Designing a minibinder against a Halobacteriaceae acyl-CoA thioesterase

The starting design was a 64-residue minibinder that laid one helix and one strand against its target, an acyl-CoA thioesterase from Halobacteriaceae.

Target sequence: MFEYTRTVAVRYQDFDTVGVANNATFATLVEEGRRYYLEDHLGISLDDSRVVLAHLEFDFERPVTEPTSVEVAVRAEDVGSSSFTLAYEVTQHGERIATAQSTQVAVDDAGRPRDLPESWRDALA

Starting design: MIYIEIEVPREEFDRVELYIQIIVPYFLRSGFRAKLVYDPDGLTVFFYRRDSDDPILEIRVEIV

Predicted complex (target, then binder):
């Protein structure tokens, strides 16, 4: 169940001559959804925290062929001691066009994994 | 199933990834599905027929 959804614009310049959006645009759409979910929905400041992406996966089911908006739904899926996984669903006009997963690891100044702040664990639960 | 492995230095990875990103939409329009898995050592791409979980093509791009 996705509790958070964000509408993201698909720009005309994102389409190639065949009328299909470039896949790099999907990475941008997912990243916007991730940032809004963490920062606006959960209040987690990525600017004040060192977080690295350990894993990123996209499953593309349908092309985006219309220069309109898409809905990017985001939810937390797994929360570990130093890591958390977000799941994403990208839909357009009620049809699922792609899904994604990303795993973030909190790190210290030396780049070593560290425990997630308790406030983050509470917000992600 | 066809398996392709490509080893690239880190400075060439973005260019190879761009080529992969260019071909994916053509597979999607032809009724295939695509899965892209990024890890610190590279990118793995799978293509499937619409109703199958067995990939027809797997491409591994390994950063060396």
């Amino acid at each position: 169940m996705f509790e958070y959804t964000r509408t993201v614009a698909v720009r005309y310049q994102d389409f190639d001559t065949v009328g299909v959006a470039n896949n790099a645009t999907f990475a941008t759409l997912v990243e916007e959804g991730r940032r809004y979910y963490l920062e606006d929905h959960l209040g987690i400041s990525l600017d004040d925290s060192r977080v690295v992406l350990a894993h990123l996966e996209f499953d593309f089911e349908r092309p985006v062929t219309e220069p309109t908006s898409v809905e990017v739904a985001v939810r937390a899926e797994d929360v570990g001691s130093s890591s958390f996984t977000l799941a994403y669903e990208v839909t357009q006009h009620g049809e699922r066009i792609a899904t994604a997963q990303s795993t973030q690891v909190a790190v210290d100044d030396a780049g070593r994994p560290r425990d997630l702040p308790e406030s983050w664990r509470d917000a992600l639960a | 199933m066809i398996y392709i492995e490509i080893e690239v230095p880190r400075e060439e990875f973005d260019r190879v990834e761009l080529y992969i990103q260019i071909i994916v939409p053509y597979f999607l329009r032809s009724g295939f599905r695509a899965k892209l898995v990024y890890d610190p050592d590279g990118l793995t791409v799978f293509f499937y027929r619409r109703d199958s979980d067995d990939p027809i093509l797997e491409i591994r791009v390994e950063i060396v």

The binder's second strand paired with a target strand, with Ala34, Leu36 and Tyr38 making backbone hydrogen bonds to target Phe60, Phe58 and Leu56, respectively. Binder Arg33 and Lys35 added salt bridges to target Asp59 and Glu57, while the first helix covered target Val18, Val20, Asn23, Phe60 and Pro63. All structures here were predicted, and every binding outcome was computed from them rather than measured.

In step 1, Gln21Gly + Pro25Gln + Arg29Met gave a predicted interface about equal to that of the starting design, which remained the current lead. Gly21 hydrogen-bonded to target Asn23 through its backbone, Gln25 reached the backbone of target Ala21, and Met29 kept arginine's contacts. The salt bridge to target Asp59 disappeared, so gains and losses may have cancelled.

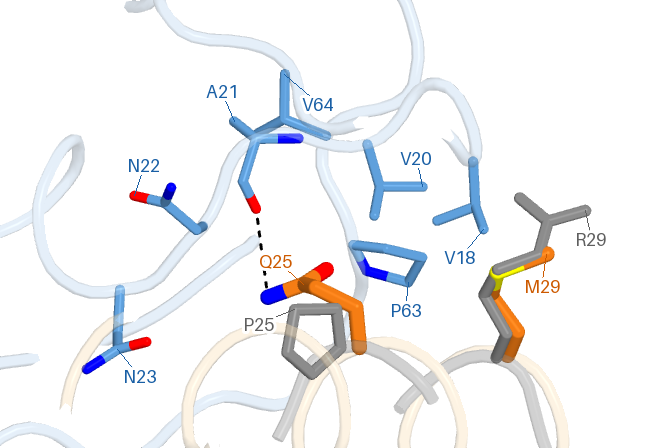
Pro25Gln and Arg29Met, with old side chains in gray, new ones in orange, and target residues including Val20, Ala21 and Pro63 in blue. In every panel, a dashed line is a polar contact in that particular model; a bond that most other predictions lack is treated as absent in the text.

Put simply, Ile22Arg + Asp54Glu in step 2 was predicted to leave the binder sticking much as before, and was not kept. Neither position had held a steady target contact, and afterwards Arg22 only grazed target Asp16.

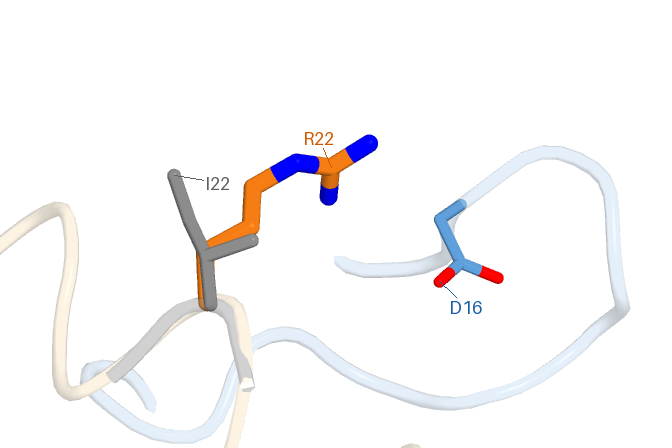
Ile22Arg beside target Asp16.

Given Leu36Ala + Tyr38Leu in step 3, expected binding was essentially unaltered, and the current lead stayed. Both positions lost their packing against the target's hydrophobic strand residues but kept their backbone hydrogen bonds. Binder Val24 and Ala34 picked up contact with target Phe60, perhaps compensating.

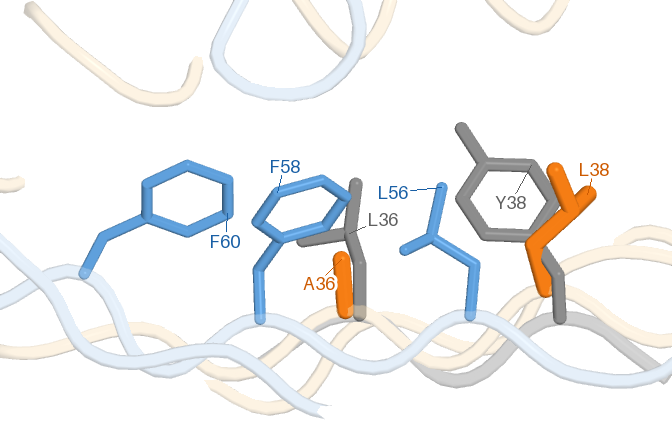
Leu36Ala and Tyr38Leu with target Leu56, Phe58 and Phe60.

When it came to Arg29Phe + Arg33Ile + Lys35Ile in step 4, predicted binding got far worse. The binder could not be placed reliably, leaving no new contacts to read. Removing three positive charges, including the partners of target Asp59 and Glu57, plausibly spoiled the match to this acidic strand.

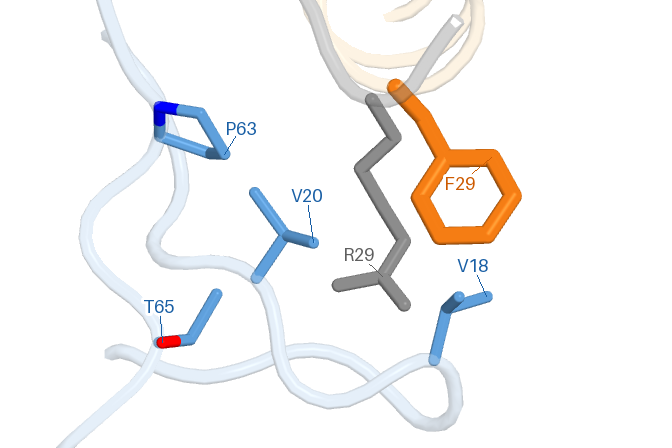
Arg29Phe, laid onto the earlier design's pose, near target Val18, Val20 and Pro63.

In step 5, Gln21Gly + Ile22Arg + Arg33Leu produced a far better predicted interface and became the current lead. Gly21 exchanged glutamine's contacts with target Asn23 for a bond between the two backbones, while binder Glu17 and Leu18 gained contacts with target Ala24 and Asn22. Arg22 brushed target Asn22, and Leu33 rested on target Glu61 without arginine's salt bridge. Losing the side chain at position 21 may have let the helix settle closer, although the same replacement had brought no net gain in step 1.

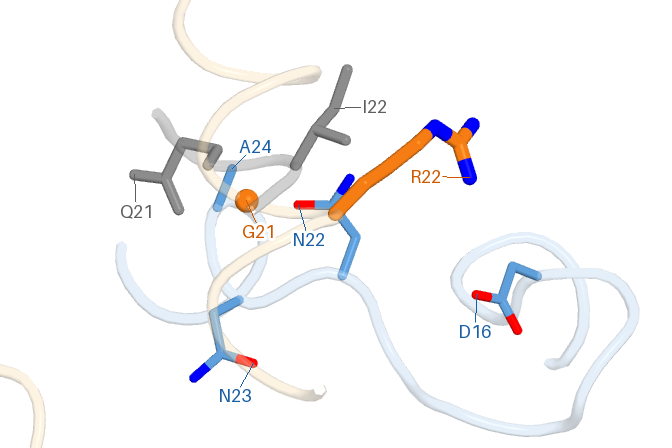
Gln21Gly and Ile22Arg with target Asp16, Asn22, Asn23 and Ala24.

Step 6, Glu17Asp + Ile20Val + Pro25Gln, made the binder stick less tightly in the prediction. Asp17 hydrogen-bonded to target Asn23 instead of lying against Ala24, and Val20 only skimmed Asn23. Gln25 kept proline's contact with target Val20 but not with Asn23. The backbone bonds from binder Leu18 and Gly21 were lost, which probably outweighed the new bonds.

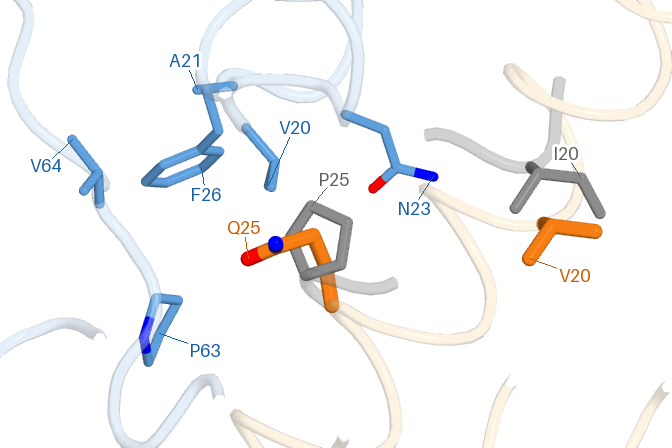
Pro25Gln and Ile20Val near target Val20, Ala21 and Asn23.

Given Leu28Tyr + Leu36Trp in step 7, expected binding was greatly diminished. Both larger rings reached target Asn23, but Tyr28 lacked leucine's contact with target Glu61, and Gly21 lost its backbone bond. The extra bulk may have wedged the helix out of place, a reminder that new contacts can cost existing ones.

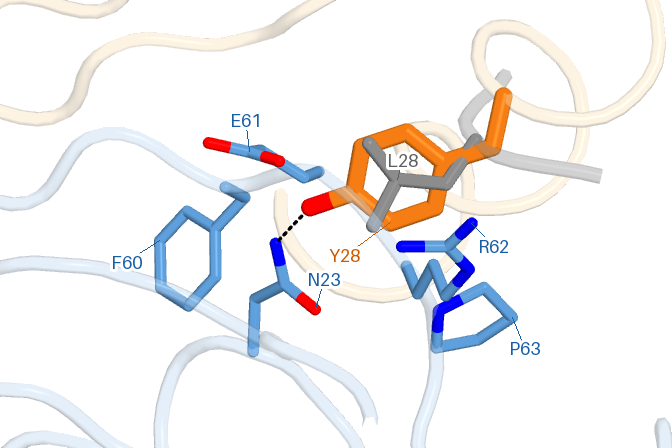
Leu28Tyr with target Asn23, Phe60, Glu61 and Pro63.

As for Gly21Leu + Arg29Tyr + Leu36Asn in step 8, modelled binding got worse. Leu21 leaned on target Asn23 and Ala24 in place of glycine's backbone bond, and binder Glu17 and Leu18 lost their contacts, consistent with a side chain holding the helix away. Tyr29 touched target Pro63 rather than Val20, while Asn36 preserved the strand pairing and added a hydrogen bond to target Asn23.

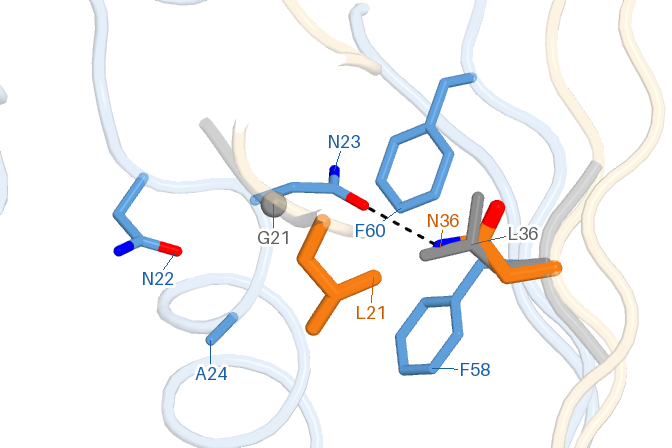
Leu36Asn and Gly21Leu with target Asn23, Ala24, Phe58 and Phe60.

For Arg22Lys + Leu28Met + Phe32Ser in step 9, the predicted interface was far worse than that of the current lead. Lys22 and Met28 met the same target residues as their predecessors, and Ser32 lost only a faint touch on target Glu61. These contacts did not explain so large a drop.

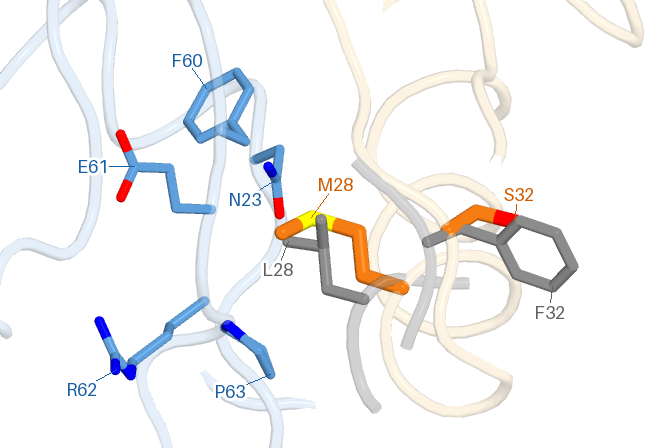
Leu28Met and Phe32Ser near target Phe60, Glu61, Arg62 and Pro63.

In step 10, Arg22His + Phe32Lys + Tyr38Val was predicted to make the binder stick far less tightly. Val38 kept its backbone bond but lost tyrosine's packing on target Leu56 and Phe58. His22 made no steady contact, Lys32 still grazed target Glu61, and binder Glu17 and Leu18 let go. Step 3 had tolerated the same lost packing at position 38, so the loosened helix or the removal of Phe32 may also have mattered.

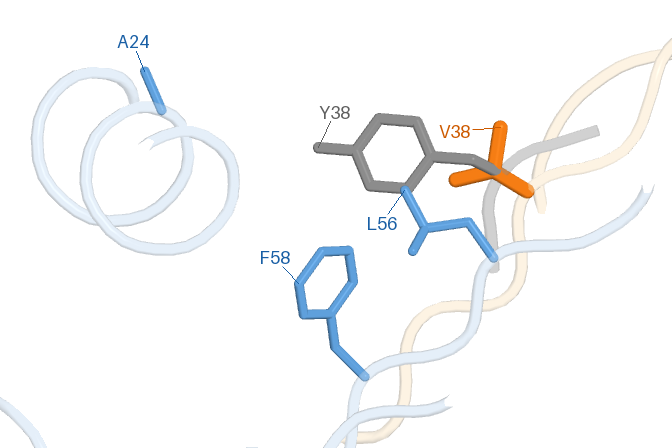
Tyr38Val with target Ala24, Leu56 and Phe58.

Given Glu17Gln + Leu28Gly in step 11, expected binding was sharply diminished, and no reliable pose emerged. Glu17 had touched target Ala24, and Leu28 had nestled against target Phe60 through Pro63. Glycine at position 28 presumably emptied that site and may have destabilized the helix.

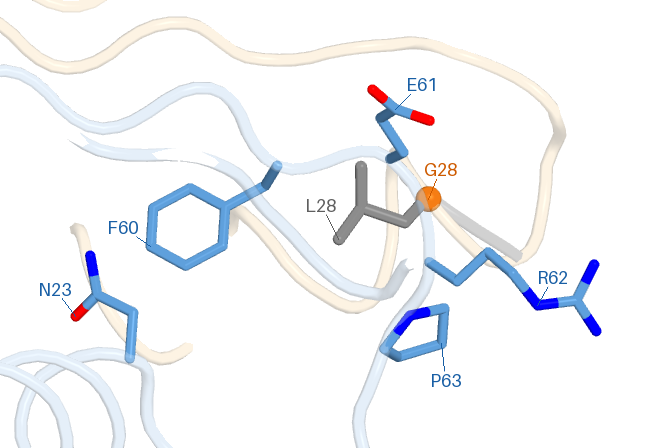
Leu28Gly with target Phe60, Glu61, Arg62 and Pro63.

When it came to Ile20Val + Val24Ile + Asp53Pro in step 12, predicted binding got better, and this became the current lead. Ile24 kept valine's contact with target Asn23 and, one carbon larger, also reached target Phe60. Binder Ala34 met that ring too, and Arg22 settled against target Asp16 and Asn22. Positions 20 and 53 made no steady contact before or after, so hydrophobic filling by Ile24 was the simplest explanation, though it was never tested alone.

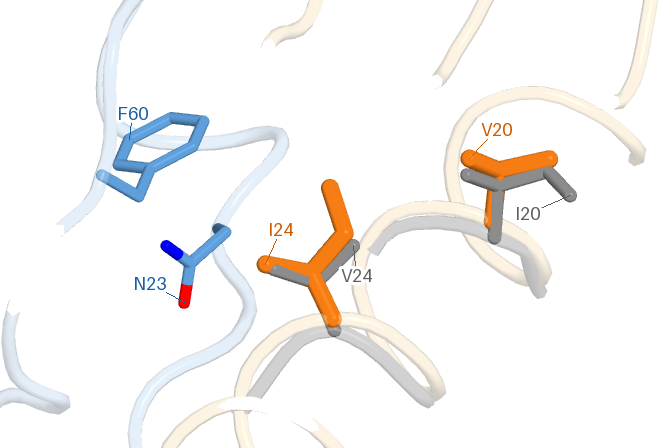
Val24Ile and Ile20Val with target Asn23 and Phe60.

In step 13, Val16Ala + Pro25Gln gave a worse predicted interface than the current lead. Position 16 stayed out of contact, while Gln25 traded proline's packing on target Val20 and Asn23 for glancing touches elsewhere. The pose shifted, and binder Glu17, Leu18 and Gly21 lost their holds. As in step 6, compact proline seemed to suit the closely seated helix better, although glutamine had been tolerated in the starting arrangement.

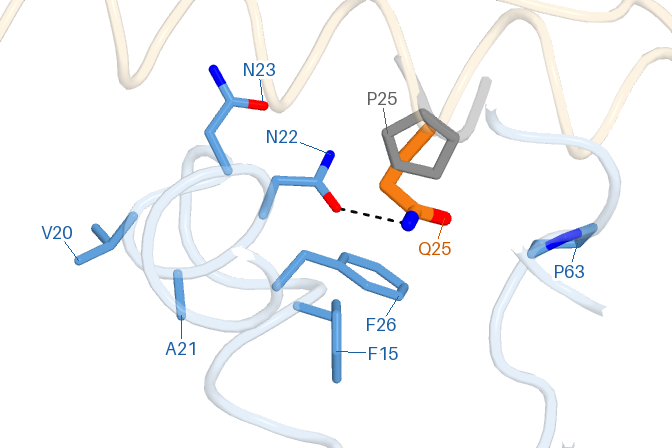
Pro25Gln among target Phe15, Val20, Asn23, Phe26 and Pro63.

Put simply, Arg29Lys + Leu36Pro + Arg50Met in step 14 made the modelled binder stick far less tightly. Lys29 lost target Val20, and Met50 could not replace arginine's hydrogen bond to the backbone of target Glu61. Pro36 retained its packing and a backbone bond to target Phe58, but proline has no amide hydrogen and may have distorted the strand, where binder Leu33 and Ala34 both lost packing.

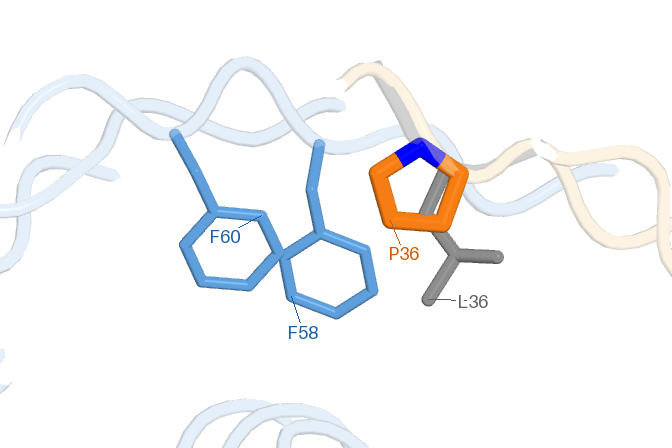
Leu36Pro against target Phe58 and Phe60.

Given Arg22Tyr + Tyr26Ser + Leu33Arg in step 15, expected binding was diminished. Tyr22 kept arginine's packing but not its hydrogen bond to the backbone of target Asp14. The short Ser26 lost the bond to target Asp16, and Arg33 gave up leucine's contact with target Glu61 without restoring the original salt bridge. Any of these losses could have contributed.

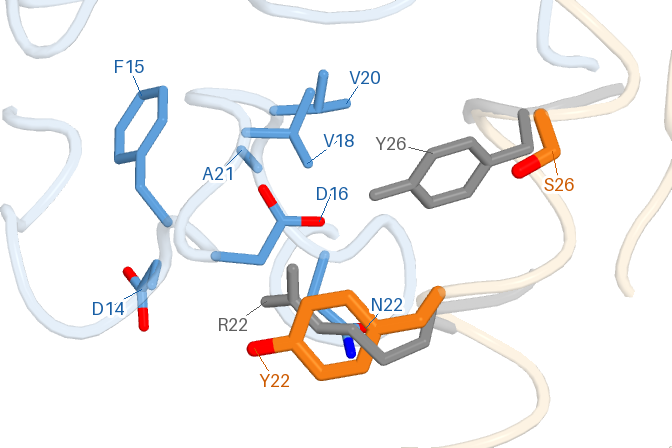
Arg22Tyr and Tyr26Ser near target Asp14, Asp16 and Asn22.

As for Glu17Asp + Leu36Ile in step 16, computed binding got worse. Ile36 reproduced leucine's contacts, whereas the shorter Asp17 no longer reached target Ala24, and binder Arg22 lost its packing. Since the charge was unchanged, side-chain length or branching probably mattered.

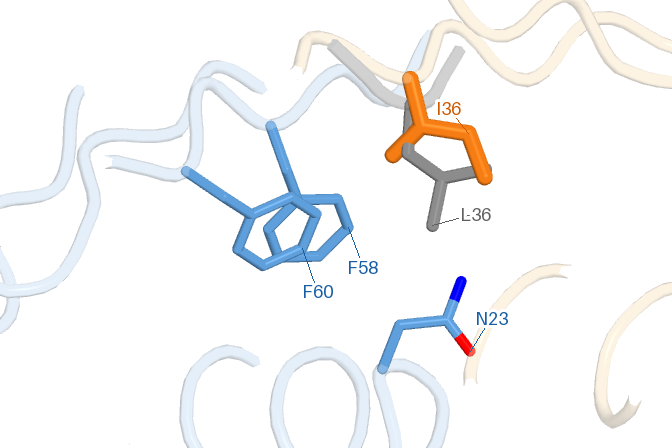
Leu36Ile with target Asn23, Phe58 and Phe60.

For Leu18Phe + Leu28Phe + Leu36Asp in step 17, the predicted interface was far worse than that of the current lead. Phe18 added packing on target Asn22, but Phe28 lost target Glu61 and binder Ile24 lost target Phe60. Asp36 kept the strand contacts while placing a charge against target Phe58 and Phe60, where shedding its surrounding water would probably be costly.

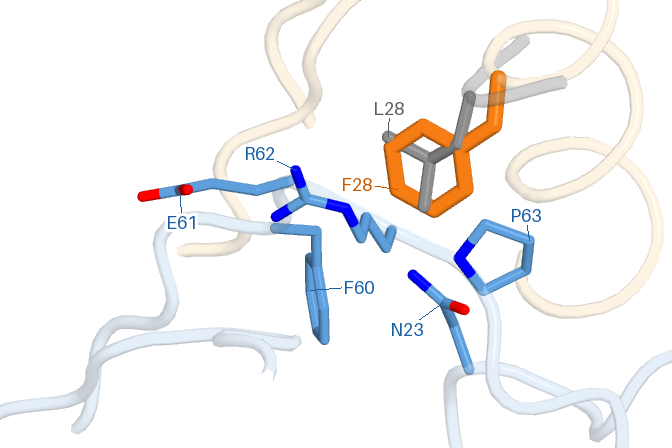
Leu28Phe with target Phe60, Glu61, Arg62 and Pro63.

In step 18, Leu18Arg + Arg29Met was predicted to make the binder stick more tightly, and it became the current lead. Arg18 kept the backbone hydrogen bond to target Asn22 and now packed against that residue as well. Met29 covered target Val20 and Pro63 as arginine had, but an uncharged chain may have suited those nonpolar partners better. Met29 had also appeared in the neutral step 1, and neither replacement could be credited alone.

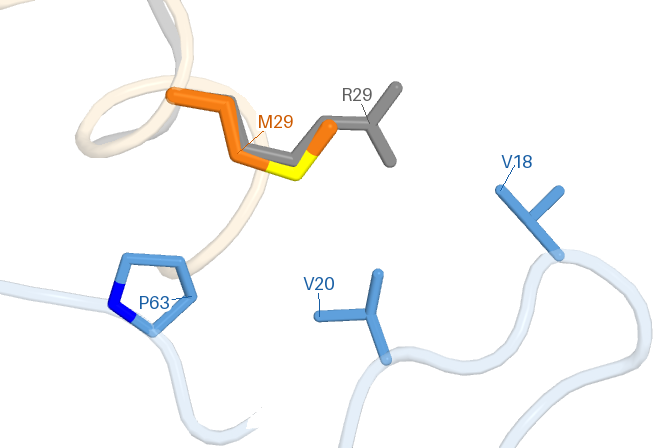
Arg29Met with target Val18, Val20 and Pro63.

That design was the best overall, with a confidently predicted interface and far better computed binding than the start. It carried Leu18Arg + Ile20Val + Gln21Gly + Ile22Arg + Val24Ile + Arg29Met + Arg33Leu + Asp53Pro, accumulated in steps 5, 12 and 18.

Final design: MIYIEIEVPREEFDRVERYVGRIIPYFLMSGFLAKLVYDPDGLTVFFYRRDSPDPILEIRVEIV

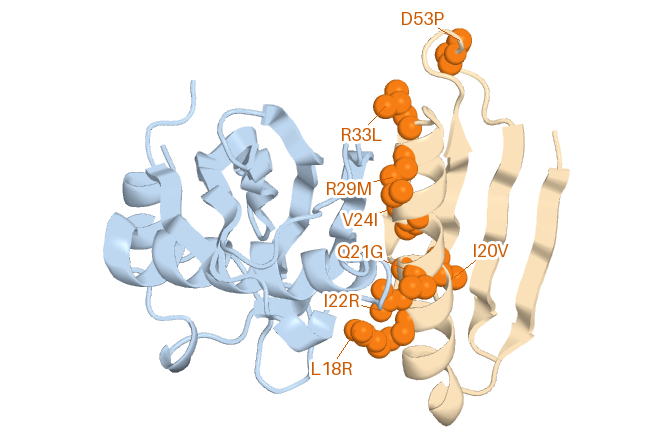
The whole final complex, with the target in pale blue, the binder in pale orange, and side chains that differ from the start as orange spheres.

Because replacements always came in groups, the preferences of single positions remained inferences. The predictions favored a binder strand paired through positions 34, 36 and 38 with target Phe60, Phe58 and Leu56. Leu36 and Tyr38 covered those hydrophobic residues, though smaller nonpolar side chains were tolerated in the starting design. Positively charged Lys35 met target Glu57 and Asp59, while Leu33 and Arg50 held target Glu61.

On the binder's helix, the predictions favored glycine at 21 against the backbone of target Asn23, aliphatic Ile24 and Leu28 over target Phe60, and nonpolar Pro25 and Met29 beside target Val20. Long polar side chains lined the rim, with Glu17, Arg18 and Tyr26 meeting target Ala24, Asn22 and Asp16. The predictions disfavored combinations that replaced Leu28, Glu17 or Phe32, put a bulky, polar, beta-branched or proline residue at 36, stripped both positive charges from 33 and 35, or disturbed Gly21 and Pro25 once the helix had settled against the target.